The binder covers a largely helical surface of the YARHG domain-containing protein from Clostridium celatum. An acidic patch lies between a loop and a lysine-bearing helix, with hydrophobic and aromatic side chains nearby. The binder is an antibody Fv whose long heavy-chain CDR3 reaches across this surface. All structures and outcomes here come from computation, not from measurement.

Target: MEEDNCNLIKALEFVRASANFYPPISSDFVFPNSNSVLLSSSDVSSLNNWELIIATNEIYARYGYRFSISELQDHFNSKSWYVNITNPSNDIVFSDIEDANLKTIVKEKDSRVKDALMHDLGK

Starting design: VH: QVQLQESGPGLVKPSETLSLTCTVSGGSISSGKWSWIRQPPGKGLEWIGYINLREGPSYNPSLKSRVTISVDTAKNQFSLNLNSVTAADTAVYYCARYVMGGDEFLFNLRYKFVWGQGTPVTVSS VL: DIVMTQSPLSLPVTPGEPASMSCRSSQSYEDDDGPTDVDWYLQKPGQSPQLLIYLNSHRASGVSDRFSGSGSGTNFTLKISRVEAEDVGVYYCMQNTPGQWTFGPGTKVDIK

Co-folded model of the target and the binder:
């Protein structure tokens, strides 16, 4: 419980820091085909942190997911394809491709968070 | 909270079809990946296949020619048929539900994986 | 086809001591167009399996922080920082390629 709350705070700080540091993303999607084509590690490693966060969350947003993080909600509200559902479900059923792509993106995010911690400790 | 219960015959003759049903309670069959997994006596786990109502079934290649997984949405059940069984198909059979949680992914990704209690099946003449 | 192996197959442990076990896949998922992962499951005596770790290192909800997972490529490790009596059972790793899941043979953990 305490560790879960700590990890949540760190993840929120990562999202907000990335949203504030990098330019807004004006394209409709980071990965237009993430619902139908497998992503490789090289596809995701080329993204900046904010692009990586949006690439993850646009998979959710295609299902009308309502975000609690204002930076995410503001981003998707700016997209004409996004339909904000007033009663969102936390039990989205992703396709096999979407599941795999979410896992690929999370592994890249985990690597970046780990590298940032190791860099700070090495100072 | 989703609960799963396997049912079906405990004894099946060689060359016949093994038919099992998993009854889902506390949630809808329309959401999730619904899987069958088996465990021969004294041995490890073997994935048989799963069905996603959106995309249909996926099967273990070693069993694909003999296996069918199907859903009955009206009864909130999913089923396993395994054709042409032999003694090698003797096992405990589990049904299971997999779903990835819908929270903001980068800091609150949650897997939900719920198993039934398992039902023993013996293939014997 | 992907083959998962686990070592040791039998792991006697003493309560309060650390324990470690490994899992290896026959094929690197980083070389097959992106990283994949292993999950870890515990099957306690007489029970159905339960998810402990997903995505190599993420603890499932309600799992003690005594459990930790690591690894990449073809080699994965599960560690228990301090073994407790309720940790007895068989630990399975599983790879989850889309449309095909493969379990390892299991590591049986017993109290000495």
């Amino acid at each position: 419980m305490e560790e879960d709350n700590c990890n949540l705070i760190k993840a929120l700080e990562f999202v907000r820091a990335s949203a504030n540091f990098y330019p807004p993303i004006s394209s409709d999607f980071v990965f237009p085909n993430s619902n139908s084509v497998l992503l490789s590690s090289s596809d995701v490693s080329s993204l900046n942190n904010w692009e990586l966060i949006i690439a993850t969350n646009e998979i959710y947003a295609r299902y009308g997911y309502r975000f609690s993080i204002s930076e995410l909600q503001d981003h998707f509200n700016s997209k004409s394809w996004y339909v904000n559902i007033t009663n969102p479900s936390n039990d989205i059923v992703f396709s096999d491709i979407e599941d795999a792509n979410l896992k690929t993106i999370v592994k890249e995010k985990d690597s970046r968070v780990k590298d940032a911690l190791m860099h700070d400790l090495g100072k | 909270q989703v609960q799963l219960q396997e049912s079906g015959p405990g004894l099946v003759k060689p060359s016949e079809t093994l038919s099992l049903t998993c009854t889902v309670s506390g949630g809808s069959i329309s959401s999730g990946k619904w899987s069958w997994i088996r465990q021969p006596p004294g041995k490890g786990l073997e994935w048989i296949g799963y069905i996603n109502l959106r995309e249909g079934p996926s099967y273990n290649p070693s069993l694909k020619s003999r296996v069918t997984i199907s859903v009955d949405t009206a009864k909130n059940q999913f089923s396993l048929n395994l054709n042409s069984v032999t003694a090698a198909d003797t096992a405990v059979y589990y049904c299971a539900r997999y779903v990835m949680g819908g929270d903001e992914f980068l800091f609150n990704l949650r897997y939900k994986f719920v198993w039934g209690q398992g039902t023993p099946v013996t293939v014997s003449s | 086809d992907i083959v998962m192996t686990q070592s040791p197959l039998s792991l006697p442990v003493t309560p309060g001591e650390p324990a470690s076990m490994s899992c290896r896949s026959s094929q690197s998922y980083e070389d097959d167009d992106g990283p994949t992962d292993v999950d870890w499951y515990l099957q306690k005596p007489g029970q159905s399996p339960q998810l402990l770790i997903y995505l190599n290192s993420h603890r499932a909800s309600g799992v003690s922080d005594r459990f930790s997972g690591s690894g990449s490529g073809t080699n994965f490790t599960l560690k228990i920082s301090r073994v407790e009596a309720e940790d007895v059972g068989v630990y399975y790793c599983m790879q989850n390629t889309p449309g095909q899941w493969t379990f390892g043979p299991g590591t049986k953990v017993d109290i000495k």

Numbering is sequential along each chain, without an antibody scheme. Mutations and residues marked heavy-chain or light-chain belong to the binder; all other numbered residues are the target's. Each round is compared with the working design, the best so far.

## Round 1

Heavy-chain p.Gly102Val replaces a glycine grazing Tyr60, and heavy-chain p.Leu106Ile a leucine resting on Ile53, Thr56 and Lys109. Light-chain p.Pro35Phe replaces a proline against Lys107. The set likely leaves complex formation about the same and is not kept. Valine packs against Tyr60 and phenylalanine against Lys107, but isoleucine retains only a backbone hydrogen bond to Lys109, so gains and losses may cancel.

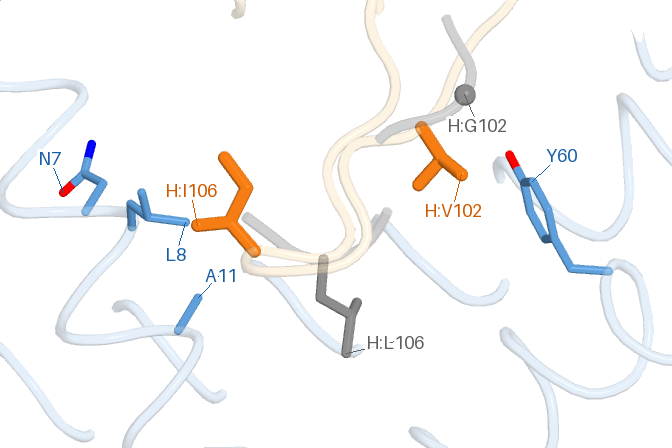
Heavy-chain p.Leu106Ile and p.Gly102Val near Leu8, Ala11 and Tyr60, with the old binder overlaid on the new pose (old side chains gray, new orange, target blue). Each close-up shows one of several predicted models, with close polar atoms joined by dashes; the text goes by what most predictions agree on, which may be fewer bonds.

## Round 2

Heavy-chain p.Lys33Tyr alters a lysine paired with Asp96 and Asp99, heavy-chain p.Leu106Glu the leucine on Ile53 and Thr56, and light-chain p.Arg59Pro an arginine paired with Glu3. When these are applied, contact with the target should weaken sharply, so the working design stays. No reliable pose emerges. Removing salt bridges and putting charge on a hydrophobic patch are both plausible causes.

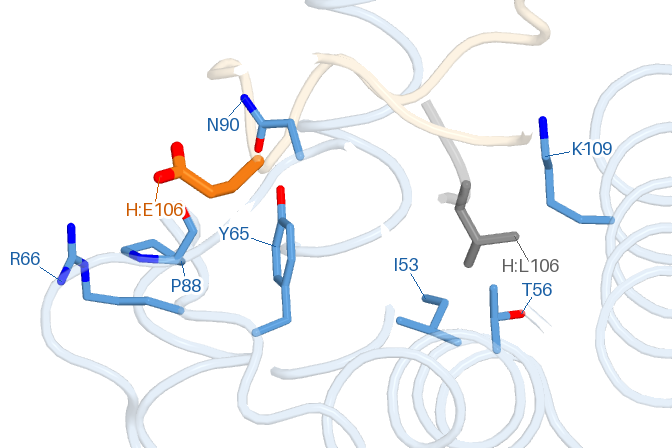
Heavy-chain p.Leu106Glu overlaid on the earlier pose, near Ile53, Thr56 and Lys109.

## Round 3

Heavy-chain p.Arg54Ile replaces an arginine that hydrogen-bonds to Tyr63 and the Val93 backbone and pairs with Glu98. Heavy-chain p.Glu55Met replaces a glutamate touching Ser95 and the Asp96 backbone. Scoring the pair suggests poorer binding, and it is dropped. Methionine still touches Ser95, but isoleucine finds no lasting partner. The lost polar bonds probably outweigh any relief of repulsion from Asp96.

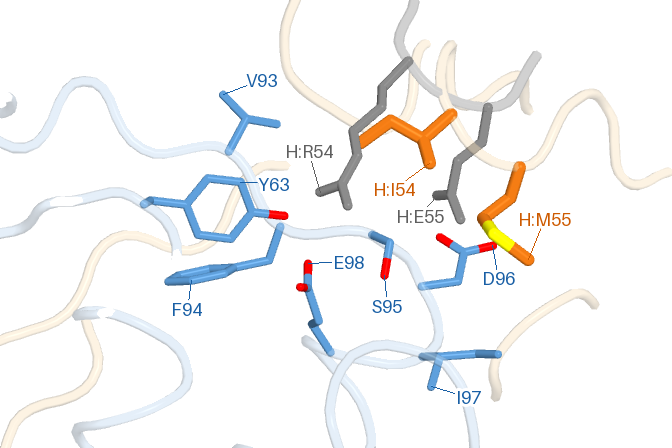
Heavy-chain p.Arg54Ile and p.Glu55Met beside Tyr63, Ser95, Asp96 and Glu98.

## Round 4

Heavy-chain p.Glu104Tyr changes a glutamate that lies along the Phe67–Ile69 loop and hydrogen-bonds to Ser68. Heavy-chain p.Arg110Trp changes a residue without steady target contact. The pair likely leaves complex formation essentially unaffected and is not adopted. Tryptophan also stays clear, while tyrosine moves onto Tyr60 and Tyr65, where aromatic packing may compensate for the lost loop contacts.

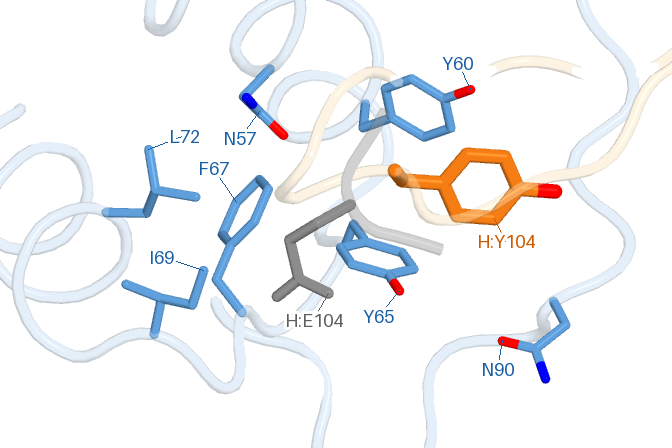
Heavy-chain p.Glu104Tyr among Tyr60, Tyr65, Phe67 and Ile69.

## Round 5

Heavy-chain p.Lys33His changes the lysine at Asp96 and Asp99, and heavy-chain p.Met100Trp a methionine nestled against Phe94, Leu102 and Lys103. Light-chain p.Leu55Asp changes a leucine on Lys103, Val106 and Lys107. With these applied, predicted contact weakens greatly, and all are discarded. No pose can be trusted. Histidine's weak charge, tryptophan's bulk or aspartate's polarity could each be responsible.

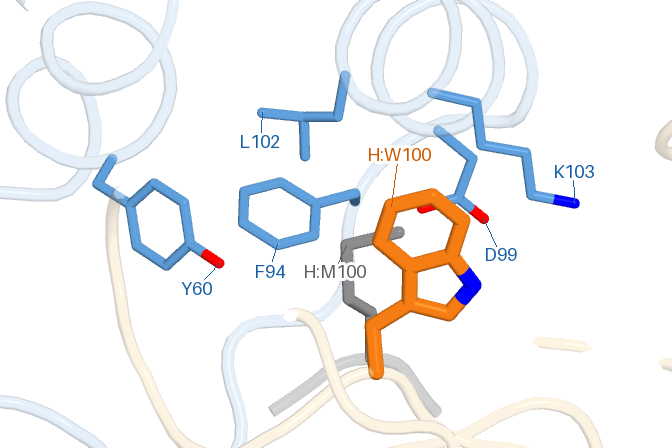
Heavy-chain p.Met100Trp beside Phe94, Leu102 and Lys103.

## Round 6

Heavy-chain p.Lys33Arg replaces the lysine bridging Asp96 and Asp99, and heavy-chain p.Gly102Tyr the glycine skimming Tyr60. Scoring them suggests better binding, and both enter the working design. Arginine keeps the salt bridges, and its broad guanidinium group also reaches the backbone of Phe94 and Ser95. Tyrosine packs against Tyr60 and hydrogen-bonds to Asn57, apparently filling space that glycine leaves empty. Either or both may supply the gain.

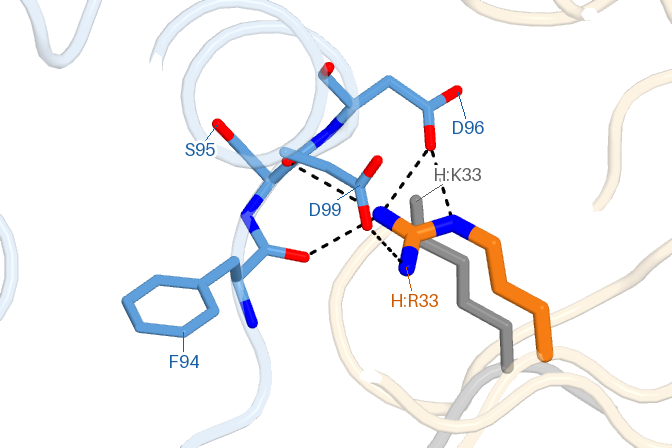
Heavy-chain p.Lys33Arg with Phe94, Ser95, Asp96 and Asp99.

## Round 7

Heavy-chain p.Arg33Asn changes that arginine at the acidic patch, and heavy-chain p.Arg54Lys the one spanning Tyr63, Val93, Ser95 and Glu98. Light-chain p.Gly34Val changes a glycine just reaching Leu39. The combination likely disfavors complex formation and is set aside. Lysine holds Tyr63 and Glu98 but releases Val93 and Ser95, and valine adds little. Short, neutral asparagine loses the aspartate salt bridges, plausibly the main cost.

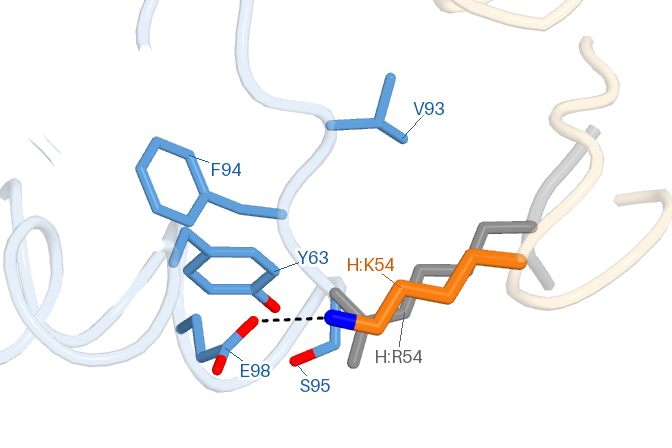
Heavy-chain p.Arg54Lys near Tyr63, Val93 and Glu98.

## Round 8

Heavy-chain p.Tyr50Arg replaces a tyrosine hydrogen-bonded to Asp96, heavy-chain p.Leu53Asn a leucine without a steady partner, and heavy-chain p.Ser58Lys a serine at the fringe of Asp96. When they are applied, contact with the target should strengthen, and all are carried forward. Arginine and lysine each form a salt bridge with Asp96, while asparagine only brushes Val93. Better charge complementarity is the likely reason.

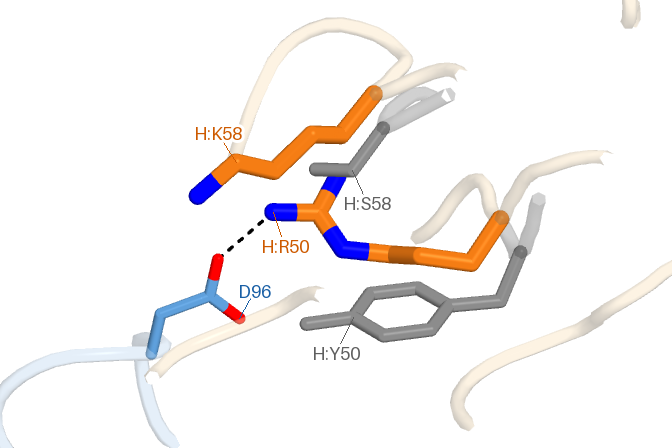
Heavy-chain p.Tyr50Arg and p.Ser58Lys around Asp96.

## Round 9

Heavy-chain p.Ser31Thr alters a serine bonded to the Asp91 backbone, and heavy-chain p.Tyr98Phe a tyrosine hydrogen-bonded to Asp99. Light-chain p.Gly99Thr alters a glycine grazing Asp96. Scoring these suggests poorer binding, so none is kept. Both hydrogen bonds vanish, and no new side chain makes firm contact. Even conservative changes can matter: phenylalanine lacks the hydroxyl that a carboxylate accepts as a partner.

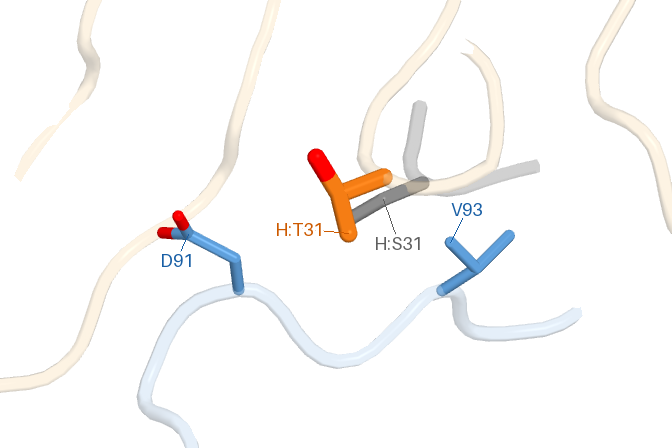
Heavy-chain p.Ser31Thr near Asp91 and Val93.

## Round 10

Heavy-chain p.Arg50Tyr reverts the arginine paired with Asp96, and heavy-chain p.Asn108Thr changes a residue skirting Val106 and Lys109. Light-chain p.Asn96Asp changes an asparagine lightly touching Asp99 and Lys103. The set likely favors complex formation and joins the working design. Tyrosine regains its bond to Asp96, and threonine remains peripheral. Aspartate pairs with Lys103, an attraction that may outweigh its closeness to Asp99. The arginine from round 8 thus appears dispensable here.

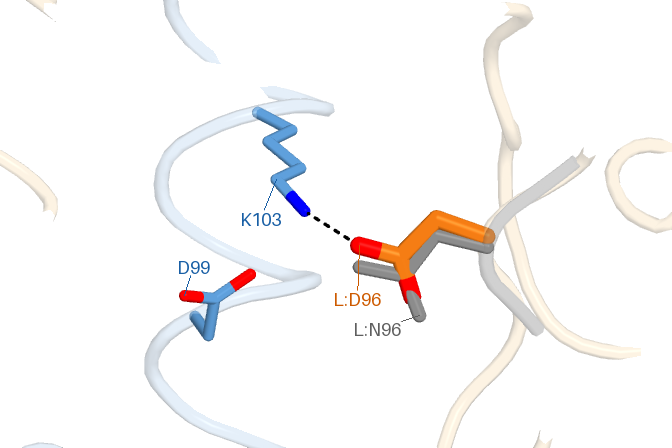
Light-chain p.Asn96Asp with Asp99 and Lys103.

## Round 11

Heavy-chain p.Arg54Gln replaces the arginine now lying on Tyr63 and Val93, and light-chain p.Asp96Pro the aspartate paired with Lys103. With both applied, predicted contact weakens, and the working design stands. Glutamine hydrogen-bonds to Tyr63 and the Val93 backbone, whereas proline scarcely reaches Lys103. The lost salt bridge may matter, although light-chain Asp37 picks up that lysine.

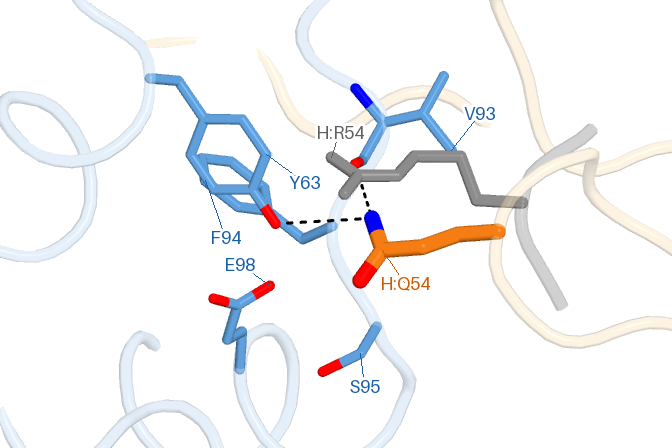
Heavy-chain p.Arg54Gln near Tyr63, Val93 and Ser95.

## Round 12

Heavy-chain p.Tyr50Asp and light-chain p.Gly99Glu change residues that hydrogen-bond to Asp96. Heavy-chain p.Leu109Arg changes a leucine seated on Leu102, Lys103 and Val106. Scoring them suggests far poorer binding, and they are dropped. The complex has no dependable pose. Repulsion is a reasonable guess, since acids are placed by Asp96 and a positive charge on the hydrophobic patch beside Lys103.

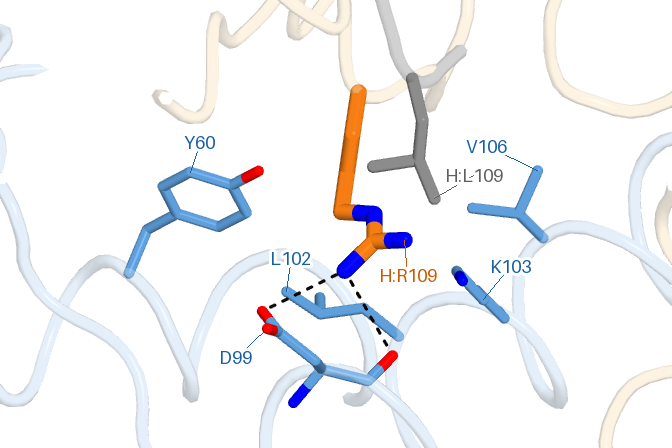
Heavy-chain p.Leu109Arg beside Leu102, Lys103 and Val106.

## Round 13

Heavy-chain p.Phe105Ile removes a ring from Leu12, Ser68 and Ile69, and heavy-chain p.Phe107Leu one from Phe14, Ile53, Thr56 and Lys109. Light-chain p.Gly99Arg replaces the glycine whose backbone bonds to Asp96. Together they likely disfavor complex formation strongly and are not retained. Isoleucine settles on Leu8 and Ile69, leucine shifts toward Ala11 and Val15, and arginine loses Asp96. The smaller side chains probably fill the hydrophobic surface less well.

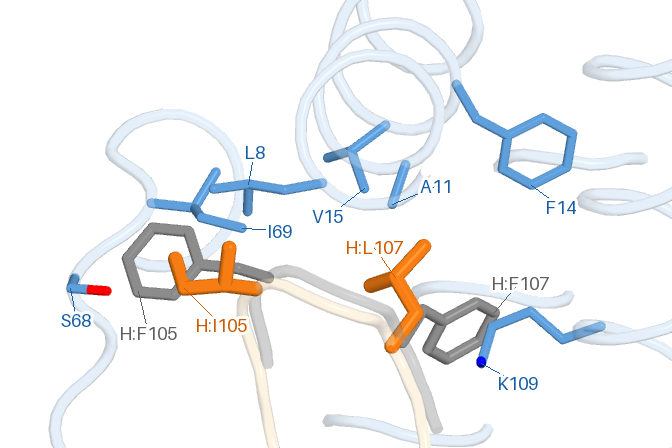
Heavy-chain p.Phe107Leu and p.Phe105Ile among Leu8, Ala11, Phe14 and Ile69.

## Round 14

Heavy-chain p.Tyr50Lys and p.Glu55Val change residues bonded to Asp96. Heavy-chain p.Glu104Met changes the glutamate now bonded to Tyr65 and the backbone of Ser68 and Ile69. When these are applied, contact should weaken greatly, so the working design stays. Lysine pairs with Asp96, but valine disengages and methionine merely skims the loop. One new salt bridge apparently cannot replace the lost hydrogen bonds and packing.

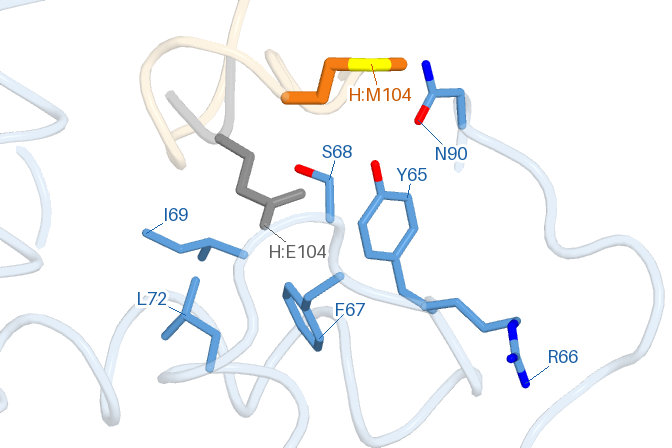
Heavy-chain p.Glu104Met beside Tyr65, Ser68 and Ile69.

## Round 15

Heavy-chain p.Glu104Tyr replaces the same loop-bound glutamate, and heavy-chain p.Leu109Met the leucine on Leu102, Lys103 and Val106. Scoring the pair suggests much poorer binding, and neither is kept. Methionine preserves leucine's contacts, which casts suspicion on the tyrosine, now only grazing Leu8 and Ala11. In round 4 it could rest on Tyr60, but heavy-chain Tyr102 has since taken that spot, which may explain the difference.

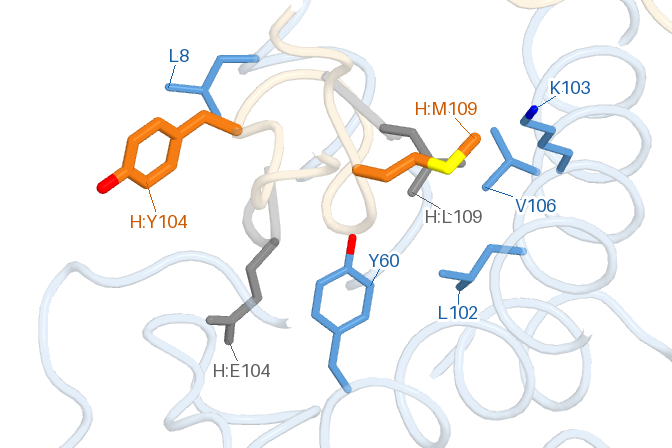
Heavy-chain p.Glu104Tyr and p.Leu109Met near Leu8, Tyr60 and Val106, with the old binder overlaid on the new pose.

## Round 16

Heavy-chain p.Asn52Tyr enlarges a residue resting on Val93, and light-chain p.Gly34Leu one without steady contact. The pair likely disfavors complex formation and is set aside. Tyrosine adds packing on Ser95 and hydrogen bonds to Asp96, while leucine brushes Leu38. These contacts do not explain the decline, though heavy-chain Glu55 loses its packing on Ser95.

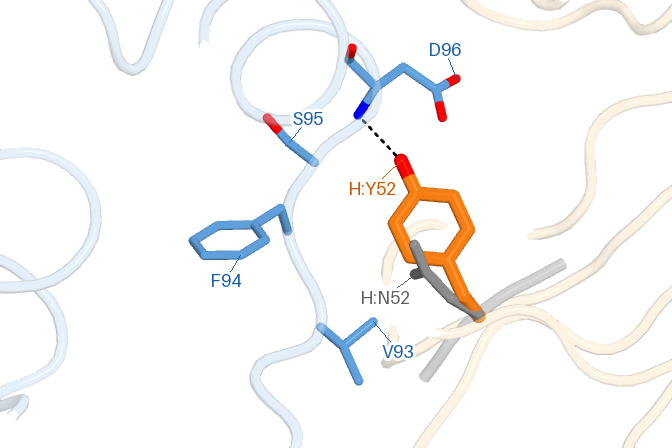
Heavy-chain p.Asn52Tyr along Val93, Ser95 and Asp96.

## Round 17

Heavy-chain p.Asn52Phe replaces the asparagine on Val93, and heavy-chain p.Gly101Ser a glycine skimming Tyr60 and Asn90. Light-chain p.Asp33Glu lengthens a residue without a steady partner. With these applied, predicted contact weakens sharply, and none is adopted. Phenylalanine spreads over Val93, Ser95 and Asp96, while the others change little at the interface. The cause is unclear, but the ring may crowd its neighbours, or the CDR3 turn may need glycine.

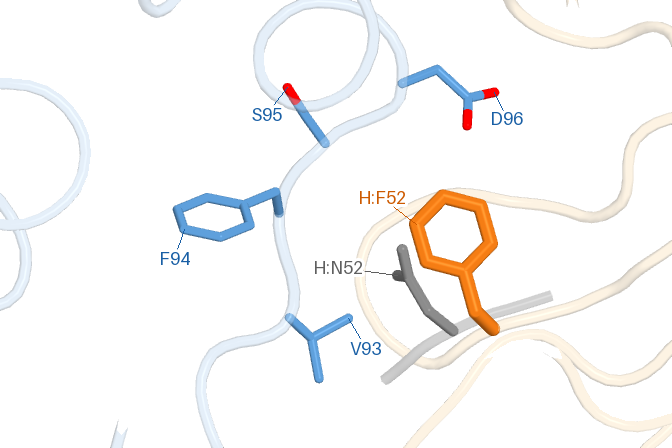
Heavy-chain p.Asn52Phe along Val93, Ser95 and Asp96.

## What the target asks of a binder

The best design comes from round 10 and is predicted to bind far better than the start. It carries heavy-chain p.Lys33Arg, p.Leu53Asn, p.Ser58Lys, p.Gly102Tyr and p.Asn108Thr, plus light-chain p.Asn96Asp.

Final design: VH: QVQLQESGPGLVKPSETLSLTCTVSGGSISSGRWSWIRQPPGKGLEWIGYINNREGPKYNPSLKSRVTISVDTAKNQFSLNLNSVTAADTAVYYCARYVMGYDEFLFTLRYKFVWGQGTPVTVSS VL: DIVMTQSPLSLPVTPGEPASMSCRSSQSYEDDDGPTDVDWYLQKPGQSPQLLIYLNSHRASGVSDRFSGSGSGTNFTLKISRVEAEDVGVYYCMQDTPGQWTFGPGTKVDIK

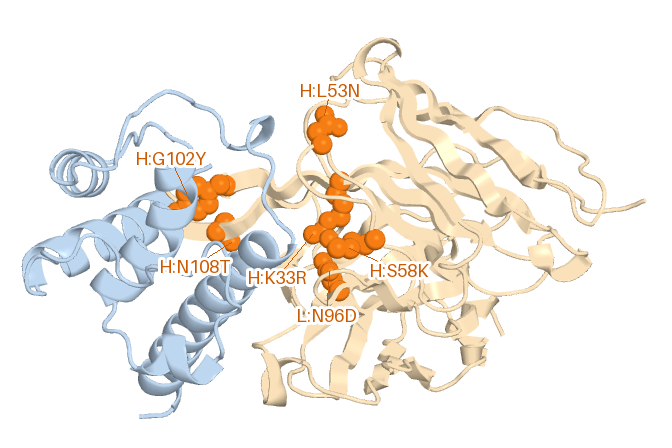
The final complex, with the target pale blue, the binder pale orange and side chains differing from the start as orange spheres.

Because mutations arrive in groups, individual preferences remain inferences. At Asp96 and Asp99, the predictions favor positive charges and hydroxyl donors, supplied by heavy-chain Arg33, Lys58, Tyr50 and Tyr98. They favor heavy-chain Arg54 against Tyr63, and an acid, light-chain Asp96, facing Lys103.

Along heavy-chain CDR3, they favor Tyr102 against the target's Tyr60, and Glu104 bonding to the target's Ser68–Ile69 backbone. Heavy-chain Phe105 and Phe107 provide broad hydrophobic cover, while heavy-chain Met100 and Leu109 and light-chain Leu55 line the helix running from Leu102 to Lys107.

The predictions argue against adding acids beside the target's Asp96, putting charges on its hydrophobic patches or shrinking those phenylalanines. They also discourage aromatic rings at heavy-chain position 52 and any enlargement of light-chain Gly99.